Reading the interface of a minibinder against photosystem II extrinsic protein V

The binder covers a surface of bacterial photosystem II extrinsic protein V made up of a helical stretch, the N-terminus and neighbouring loops that carry polar and charged side chains. It is a 94-residue minibinder, and it meets this surface with its first helix, several strands and their connecting loops.

Target sequence: LELDEKTLTITLNDAGESVTLTSEQATEGQKLFVANCTKCHLQGKTKTNNNVSLGLGDLAKAEPPRDNLLALIDYLEHPTSYDGEDDLSELHPNVSRPDIYPELRNLTEDDVYNVAAYMLVAPRLDERWGGTIYF

Starting binder sequence: QSFMEIQEELFKKVKKALEDDGYTVDLILVGQLYVEVDENTTALFEIAYDPDDDEYQAAANVKRNGKHVGNSIKLEASSAEEFIEKIREVLRNA

Predicted starting complex, target first:
């Protein structure tokens, strides 16, 4: 199924600039998300914490806000608690601790980019992404 | 057999089983199954295999006439065959 340009145009940074993904980037991002993230984040939920999802609203309310591509890349490199107060590098999968998360050690910078980008596309592909109806 | 290959085989196996049952099934990118149950009813499945628990998982949204029917349905199974049967049950009850 082909995705249109609007669906593939996501927010790049906290200044509100946009980037448009290729279909290949979105496809690779989805593959990597399903392989590495969905075990805890099926349908954008969070298996271990029902109060924080990958829904755009929850991402936007994080500290710092995580509803943009560069912020999600940063999270995958240096995960923090939702309020930004605690380092979670020993508790949440990331690419900076291959000693704890060896399954992620082979992800390239492009792979991390594509996974992070997919997280901003996914809410457009599933109206129930994040499991919440908050608008 | 790599984890990525297991995921790809799972999606193909589910898609084929549902098509053999007579459903129209499309993939959205490579990891969501869009199923036409009848002219007014569709189901969207997000599917995964969890290698840590050796478990097949799905979340399903059913729509009738463009509106969601009920809550998302969560499925878990310990084999592909059991998983496919649970997906069939969702579609039969849609």
């Amino acid at each position: 199924l082909e995705l249109d340009e609007k669906t593939l145009t996501i927010t790049l940074n906290d200044a509100g600039e946009s980037v448009t993904l290729t279909s290949e980037q979105a496809t690779e991002g989805q593959k990597l998300f399903v392989a590495n993230c969905t075990k805890c984040h099926l349908q954008g939920k969070t298996k271990t914490n029902n109060n924080v999802s990958l829904g755009l609203g929850d991402l936007a309310k994080a500290e710092p806000p995580r509803d943009n591509l560069l912020a999600l890349i940063d999270y995958l490199e240096h995960p923090t608690s939702y309020d930004g107060e605690d380092d979670l590098s020993e508790l949440h999968p990331n690419v900076s601790r291959p000693d704890i998360y060896p399954e992620l050690r082979n992800l390239t910078e492009d792979d991390v980019y594509n996974v992070a980008a997919y997280m901003l596309v996914a809410p457009r592909l599933d109206e129930r992404w994040g499991g919440t109806i908050y608008f | 057999q790599s984890f990525m290959e297991i995921q790809e085989e799972l999606f193909k196996k589910v898609k084929k089983a549902l098509e053999d049952d007579g459903y129209t099934v499309d993939l959205i990118l490579v990891g969501q199954l869009y199923v036409e149950v009848d002219e007014n009813t569709t189901a969207l499945f997000e599917i995964a295999y969890d290698p840590d628990d050796d478990e097949y998982q799905a979340a399903a949204n059913v729509k009738r006439n463009g509106k969601h029917v009920g809550n998302s349905i969560k499925l878990e199974a310990s084999s592909a065959e059991e998983f496919i049967e649970k997906i069939r049950e969702v579609l039969r009850n849609a």

All structures and binding outcomes here are computational estimates, and none has been measured. Each candidate adds a mutation to the template, meaning the best design so far, and is compared with it.

1. Problem: Is the V30S candidate a poorer binder than the template? Solution: No, it is predicted to be equivalent. In a binder loop, valine rests against target T27 and K31. Serine trades that packing for a hydrogen bond to the T27 backbone and keeps the main-chain bond to target Q30, so the exchange may be roughly even. The template stays.

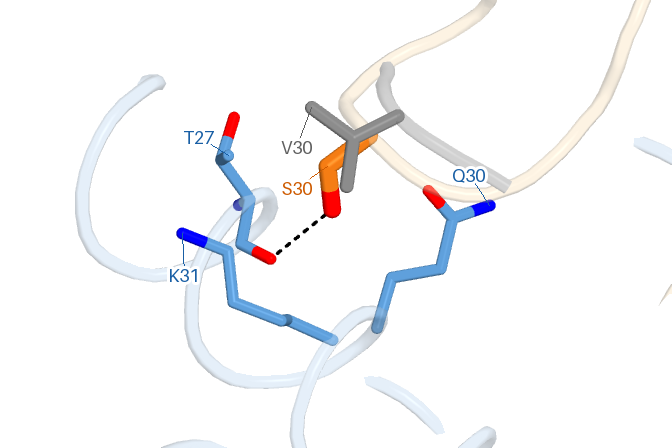
V30S beside target T27, Q30 and K31, with the old side chain gray, the new one orange and target residues blue. The close-ups each come from a single predicted structure, whose polar contacts are dashed; only those that persist from model to model count as bonds in the text.

2. Problem: In which direction does G70N shift affinity? Solution: Neither; computed affinity is essentially unchanged. This loop position bonds to target R128 through its backbone, which asparagine can do as well as glycine. Nearby binder H68 and N71 gain contact with target F135, but contacts elsewhere lapse, and glycine is kept.

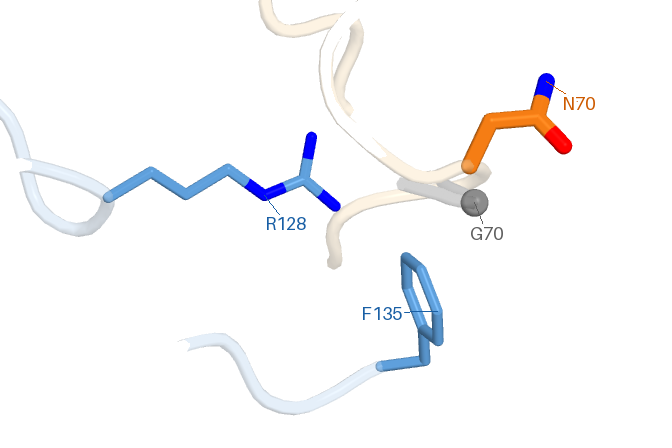
G70N with target R128 and F135.

3. Problem: After G31D, how well does the binder bind? Solution: About as well as before, by prediction. Aspartate preserves this loop's backbone hydrogen bond to target Q30 and adds packing against Q30 and V34. There is evidently room for a side chain, though the cost of partly burying a charge may cancel the gain. The mutation is not kept.

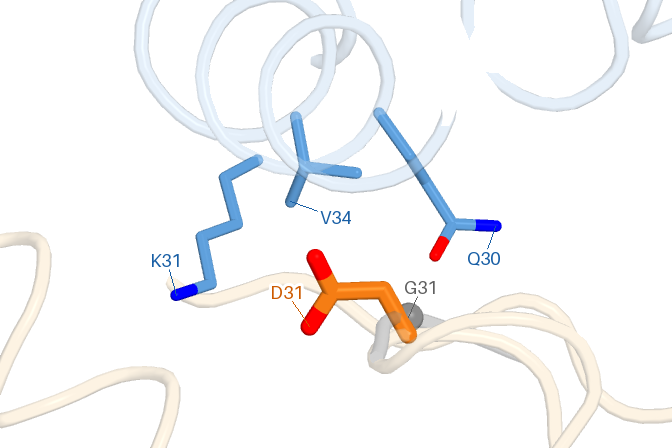
G31D with target Q30, K31 and V34.

4. Problem: Would the F3Y candidate bind less well than the template? Solution: No, it is expected to bind better. Either ring lies against target A35 from the binder's first helix, while elsewhere binder Q32 gains a hydrogen bond to the backbone of target L125. That bond may help, but the local contacts do not explain the improvement. F3Y joins the template.

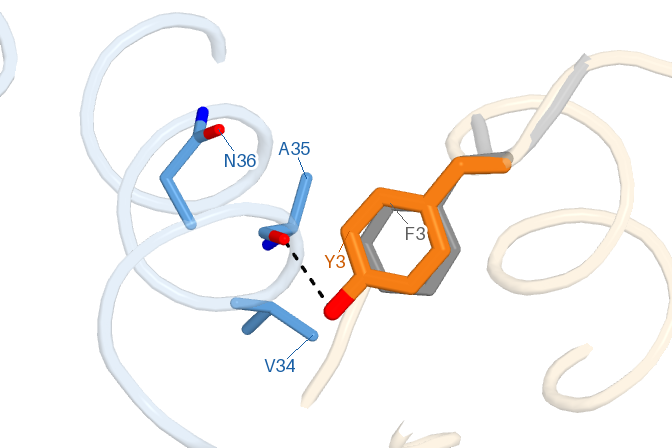
F3Y with target V34, A35 and N36.

5. Problem: Is binding tighter or looser after S72A? Solution: Looser, in the model. The loop serine hydrogen-bonds to target Q43, whereas alanine only grazes Q43 and R128. Removing the hydroxyl probably costs a useful polar contact, although the binder also loses contacts at Y3, Q7 and Q32.

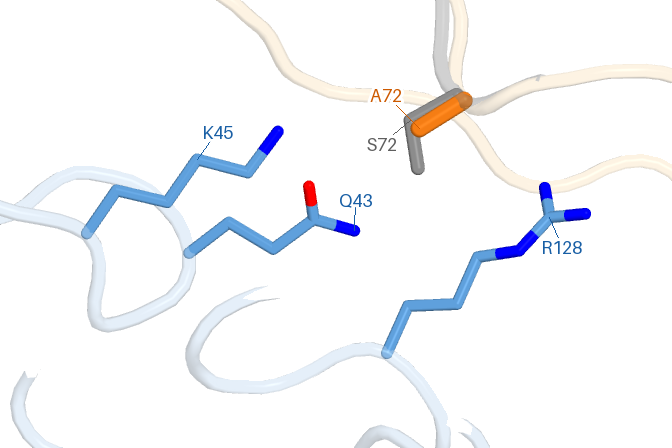
S72A with target Q43, K45 and R128.

6. Problem: Is affinity lower or higher after A59K? Solution: Predicted affinity is far lower. Alanine on the fourth strand fits against target L42 and Q43. With lysine, the binder cannot be placed reliably on the target, so there are no new contacts to read. A long, charged side chain plausibly suits this close fit badly.

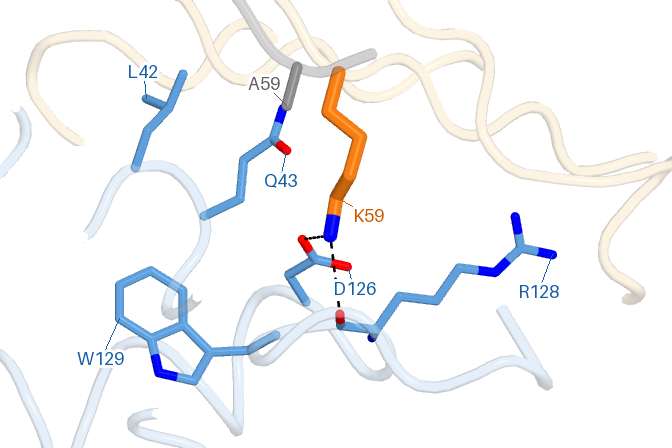
A59K with target L42, Q43, D126, R128 and W129.

7. Problem: Is the N61D candidate a poorer binder than the template? Solution: No, it is modelled as equivalent. Asparagine on the fourth strand hydrogen-bonds to target Q43 and D126. Aspartate gives up those bonds and brings a negative charge near D126, but forms a salt bridge with target R128. Gains and losses seem to balance, and asparagine stays.

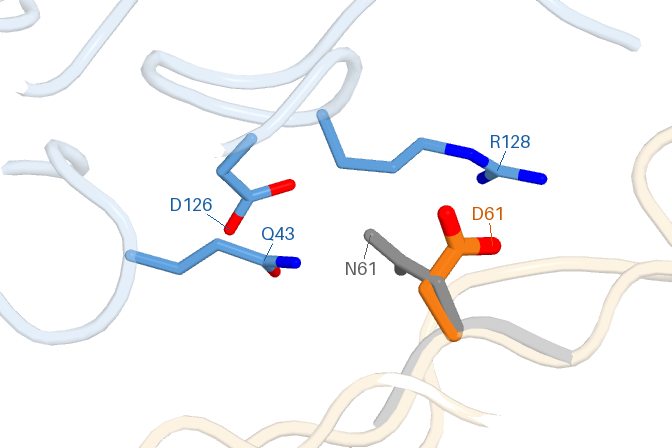
N61D with target Q43, D126 and R128.

8. Problem: Which way does I28F move affinity? Solution: Sharply downward, by prediction. On the first strand, both residues touch target L1 and L125 and bond through the backbone to target Q30. Binder Q32 loses its bond to L125, but the contacts hardly explain so large a drop. Perhaps a flat ring fits less comfortably than branched isoleucine.

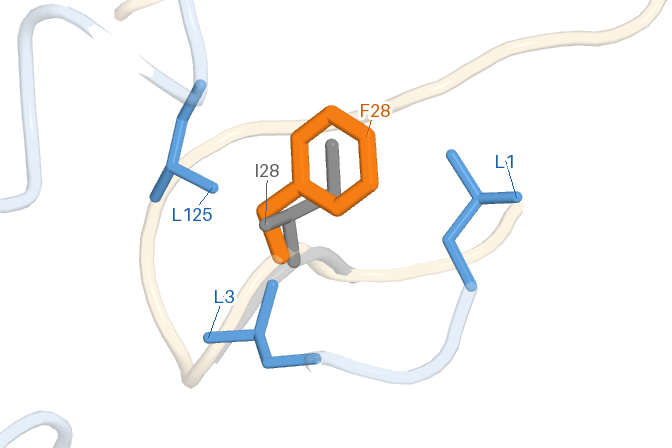
I28F with target L1, L3 and L125.

9. Problem: How well does the binder bind after L29T? Solution: It is expected to bind much less well. This loop leucine nestles among target L3, A26, T27, Q30 and Y118. The threonine candidate yields no trustworthy model of the complex, suggesting that a shorter, more polar side chain cannot fill this partly hydrophobic pocket.

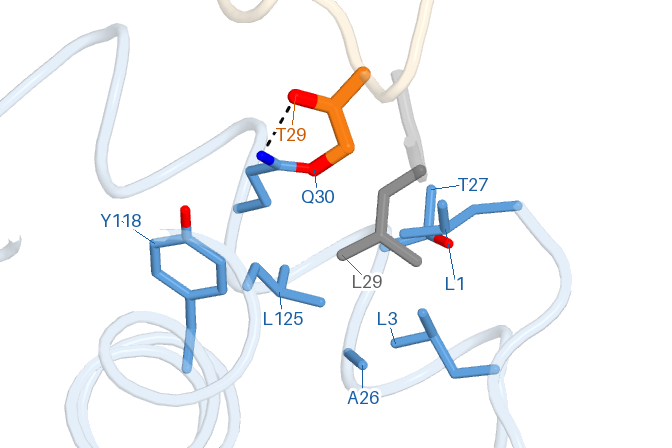
L29T with target residues including L3, A26, T27, Q30 and Y118.

10. Problem: Would the K63R candidate bind less well than the template? Solution: Yes, less well in the prediction. Both side chains reach from the fourth strand to form a salt bridge with target E127, so the charge pairing survives. However, binder Y3, Q32 and E46 each lose a contact, hinting that the broader arginine tip shifts how the binder sits.

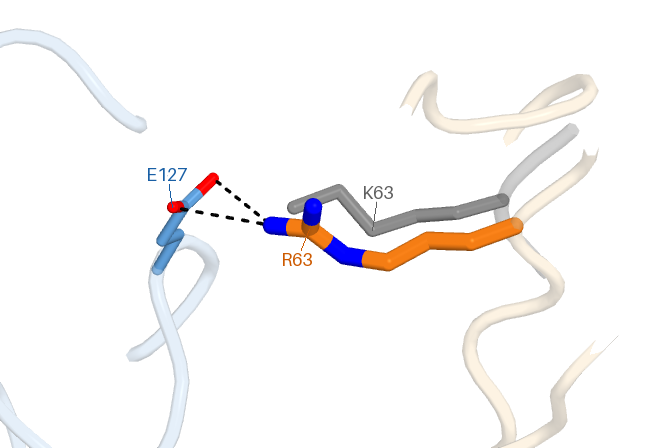
K63R with target E127.

11. Problem: Does S72Y make binding tighter or looser? Solution: Much looser, as computed. Tyrosine leans on target Q43 and K45 but does not reproduce serine's hydrogen bond to Q43. Binder M4, Q7 and F11 also lose contacts. Together with S72A, this suggests that the loop needs a hydroxyl on a short side chain.

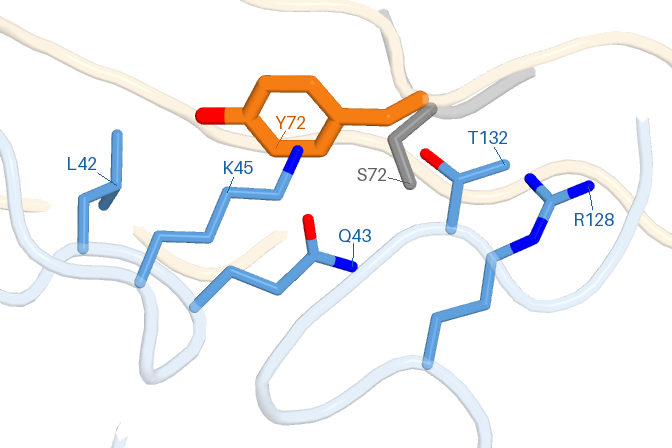
S72Y with target L42, Q43, K45, R128 and T132.

12. Problem: Is affinity lower or higher after E8Y? Solution: Modelled affinity is lower. Glutamate on the first helix forms a salt bridge with target K31, while tyrosine finds no lasting partner. The likely cost is the lost charge pair, which a new salt bridge between binder D50 and target K47 apparently cannot offset.

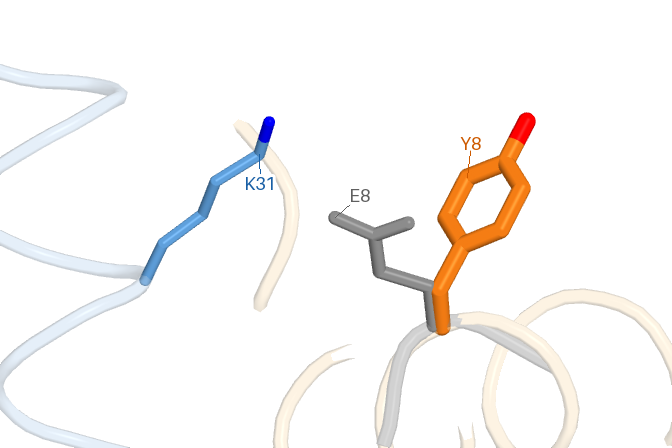
E8Y with target K31.

13. Problem: Is the E46D candidate a poorer binder than the template? Solution: Yes, it is predicted to be far poorer. Glutamate on the third strand lies against target D126 and W129, despite sharing the charge of D126. Aspartate, one methylene shorter, loses that packing yet remains near the like charge. It seems to keep the penalty while losing the benefit.

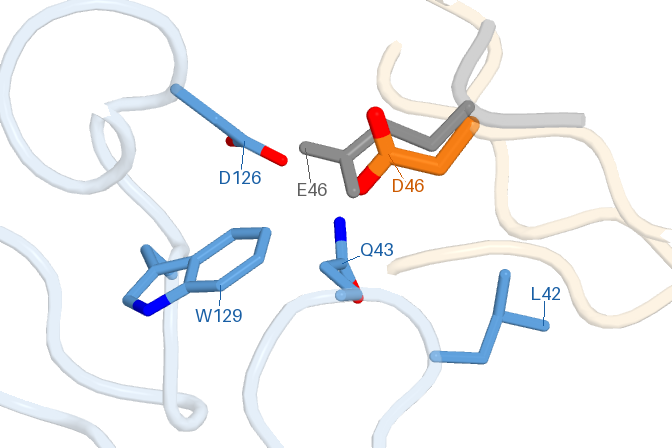
E46D with target L42, Q43, D126 and W129.

14. Problem: In which direction does G31S shift affinity? Solution: Upward; predicted affinity rises. Serine retains the loop's backbone hydrogen bond to target Q30 and adds another through its side chain. Unlike the earlier aspartate, it supplies a polar partner without a charge, which may outweigh the packing lost at binder M4, F11 and V30. G31S joins F3Y in the template.

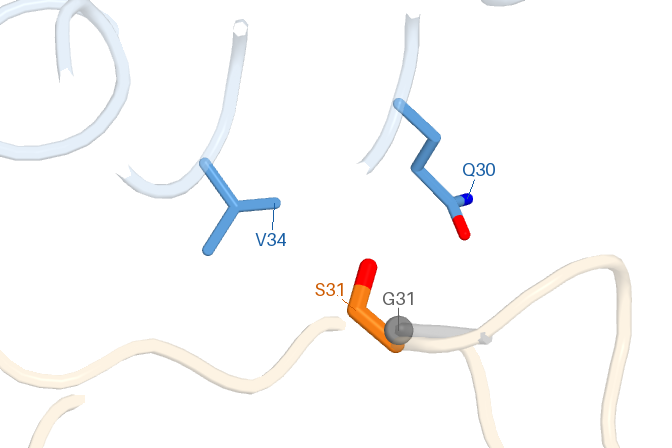
G31S with target Q30 and V34.

15. Problem: After E46L, how well does the binder bind? Solution: About as well as before, in the model. Leucine preserves the packing against target Q43, D126 and W129 and removes the like-charge pairing. Read alongside E46D, this suggests that reach matters more than charge at this strand position. The template keeps glutamate.

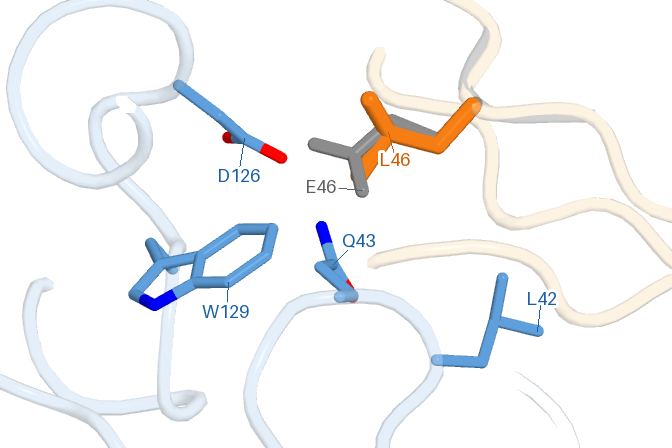
E46L with target L42, Q43, D126 and W129.

16. Problem: Would a V30S candidate, now with binder S31 beside it, bind less well than the template? Solution: No, it is expected to bind about as well. Serine replaces packing against target K31 with hydrogen bonds to the K31 backbone and target Q30. Binder S31 meanwhile loses its side-chain bond to Q30, so the serines may compete for one partner. Valine stays.

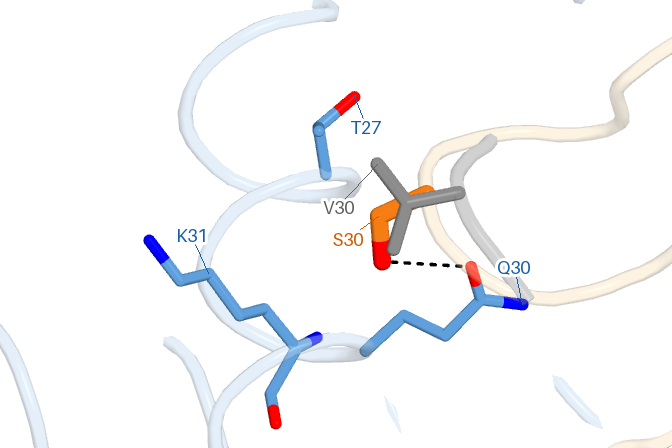
V30S with target T27, Q30 and K31.

17. Problem: Is binding tighter or looser after A48I? Solution: Looser, by prediction. Alanine on the third strand touches target T38, and isoleucine extends to K39 as well. Yet binder Q32 loses its bond to target L125, and binder E46 its packing against target D126. The added bulk may push other parts of the interface out of place.

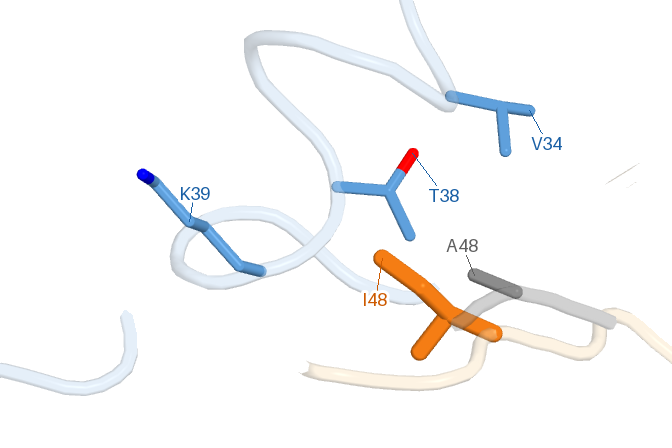
A48I with target V34, T38 and K39.

18. Problem: Does A59W leave affinity lower or higher? Solution: Computed affinity is lower. Tryptophan keeps alanine's contacts with target L42 and Q43 and reaches K45, while binder Q32 loses its bond to target L125. The setback is milder than with lysine, but both results suggest limited room over this part of the fourth strand.

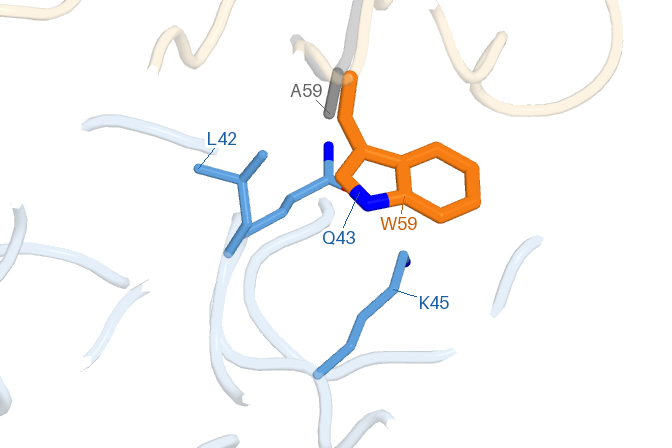
A59W with target L42, Q43 and K45.

19. Problem: Is the L29S candidate a poorer binder than the template? Solution: Yes, far poorer in the prediction. Serine touches target L1 and bonds to Q30 but gives up leucine's packing in the pocket. Binder L27 also loses its backbone pairing with target L1, and binder E8 its salt bridge. As with L29T, a small polar residue seems unable to anchor this loop.

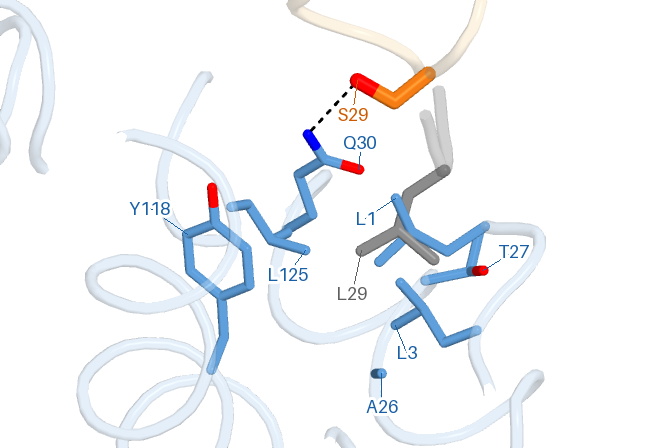
L29S with target residues including L1, L3, A26, T27, Q30 and Y118.

The best design carries F3Y+G31S. It is predicted to bind far better than the starting binder, and its interface is modelled with confidence. In that model, binder Y3 also hydrogen-bonds to target N36, a possible reason for tyrosine's advantage over phenylalanine.

Final binder sequence: QSYMEIQEELFKKVKKALEDDGYTVDLILVSQLYVEVDENTTALFEIAYDPDDDEYQAAANVKRNGKHVGNSIKLEASSAEEFIEKIREVLRNA

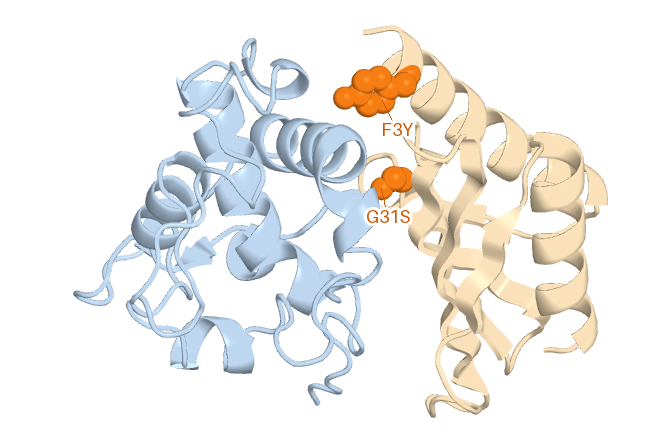
The whole final complex, with the target pale blue, the binder pale orange and the F3Y+G31S side chains as orange spheres.

Against this target, the predictions favor an aliphatic anchor: binder L29 in the pocket around target L3, A26 and Y118, with binder I28 against target L1 and L125. Around it they favor well-placed hydroxyls, with binder S31 facing target Q30, binder S72 facing target Q43, and binder Y3 beside target A35 and N36. Among charge pairs, they prefer binder E8 opposite target K31 and binder K63 opposite target E127. Binder position 46 appears to need enough length to reach target W129, which glutamate and leucine both provide, while positions 48 and 59 do best as alanine among the residues tried. Binder positions 30, 61 and 70 tolerate the polar replacements tested.

The predictions disfavor small polar residues at binder position 29, an aromatic ring at 28 or 8, bulk at 48, 59 or 72, and loss of the hydroxyl at 72. Even the conservative swaps E46D and K63R reduce predicted binding, so a side chain's length and shape deserve as much attention as its charge.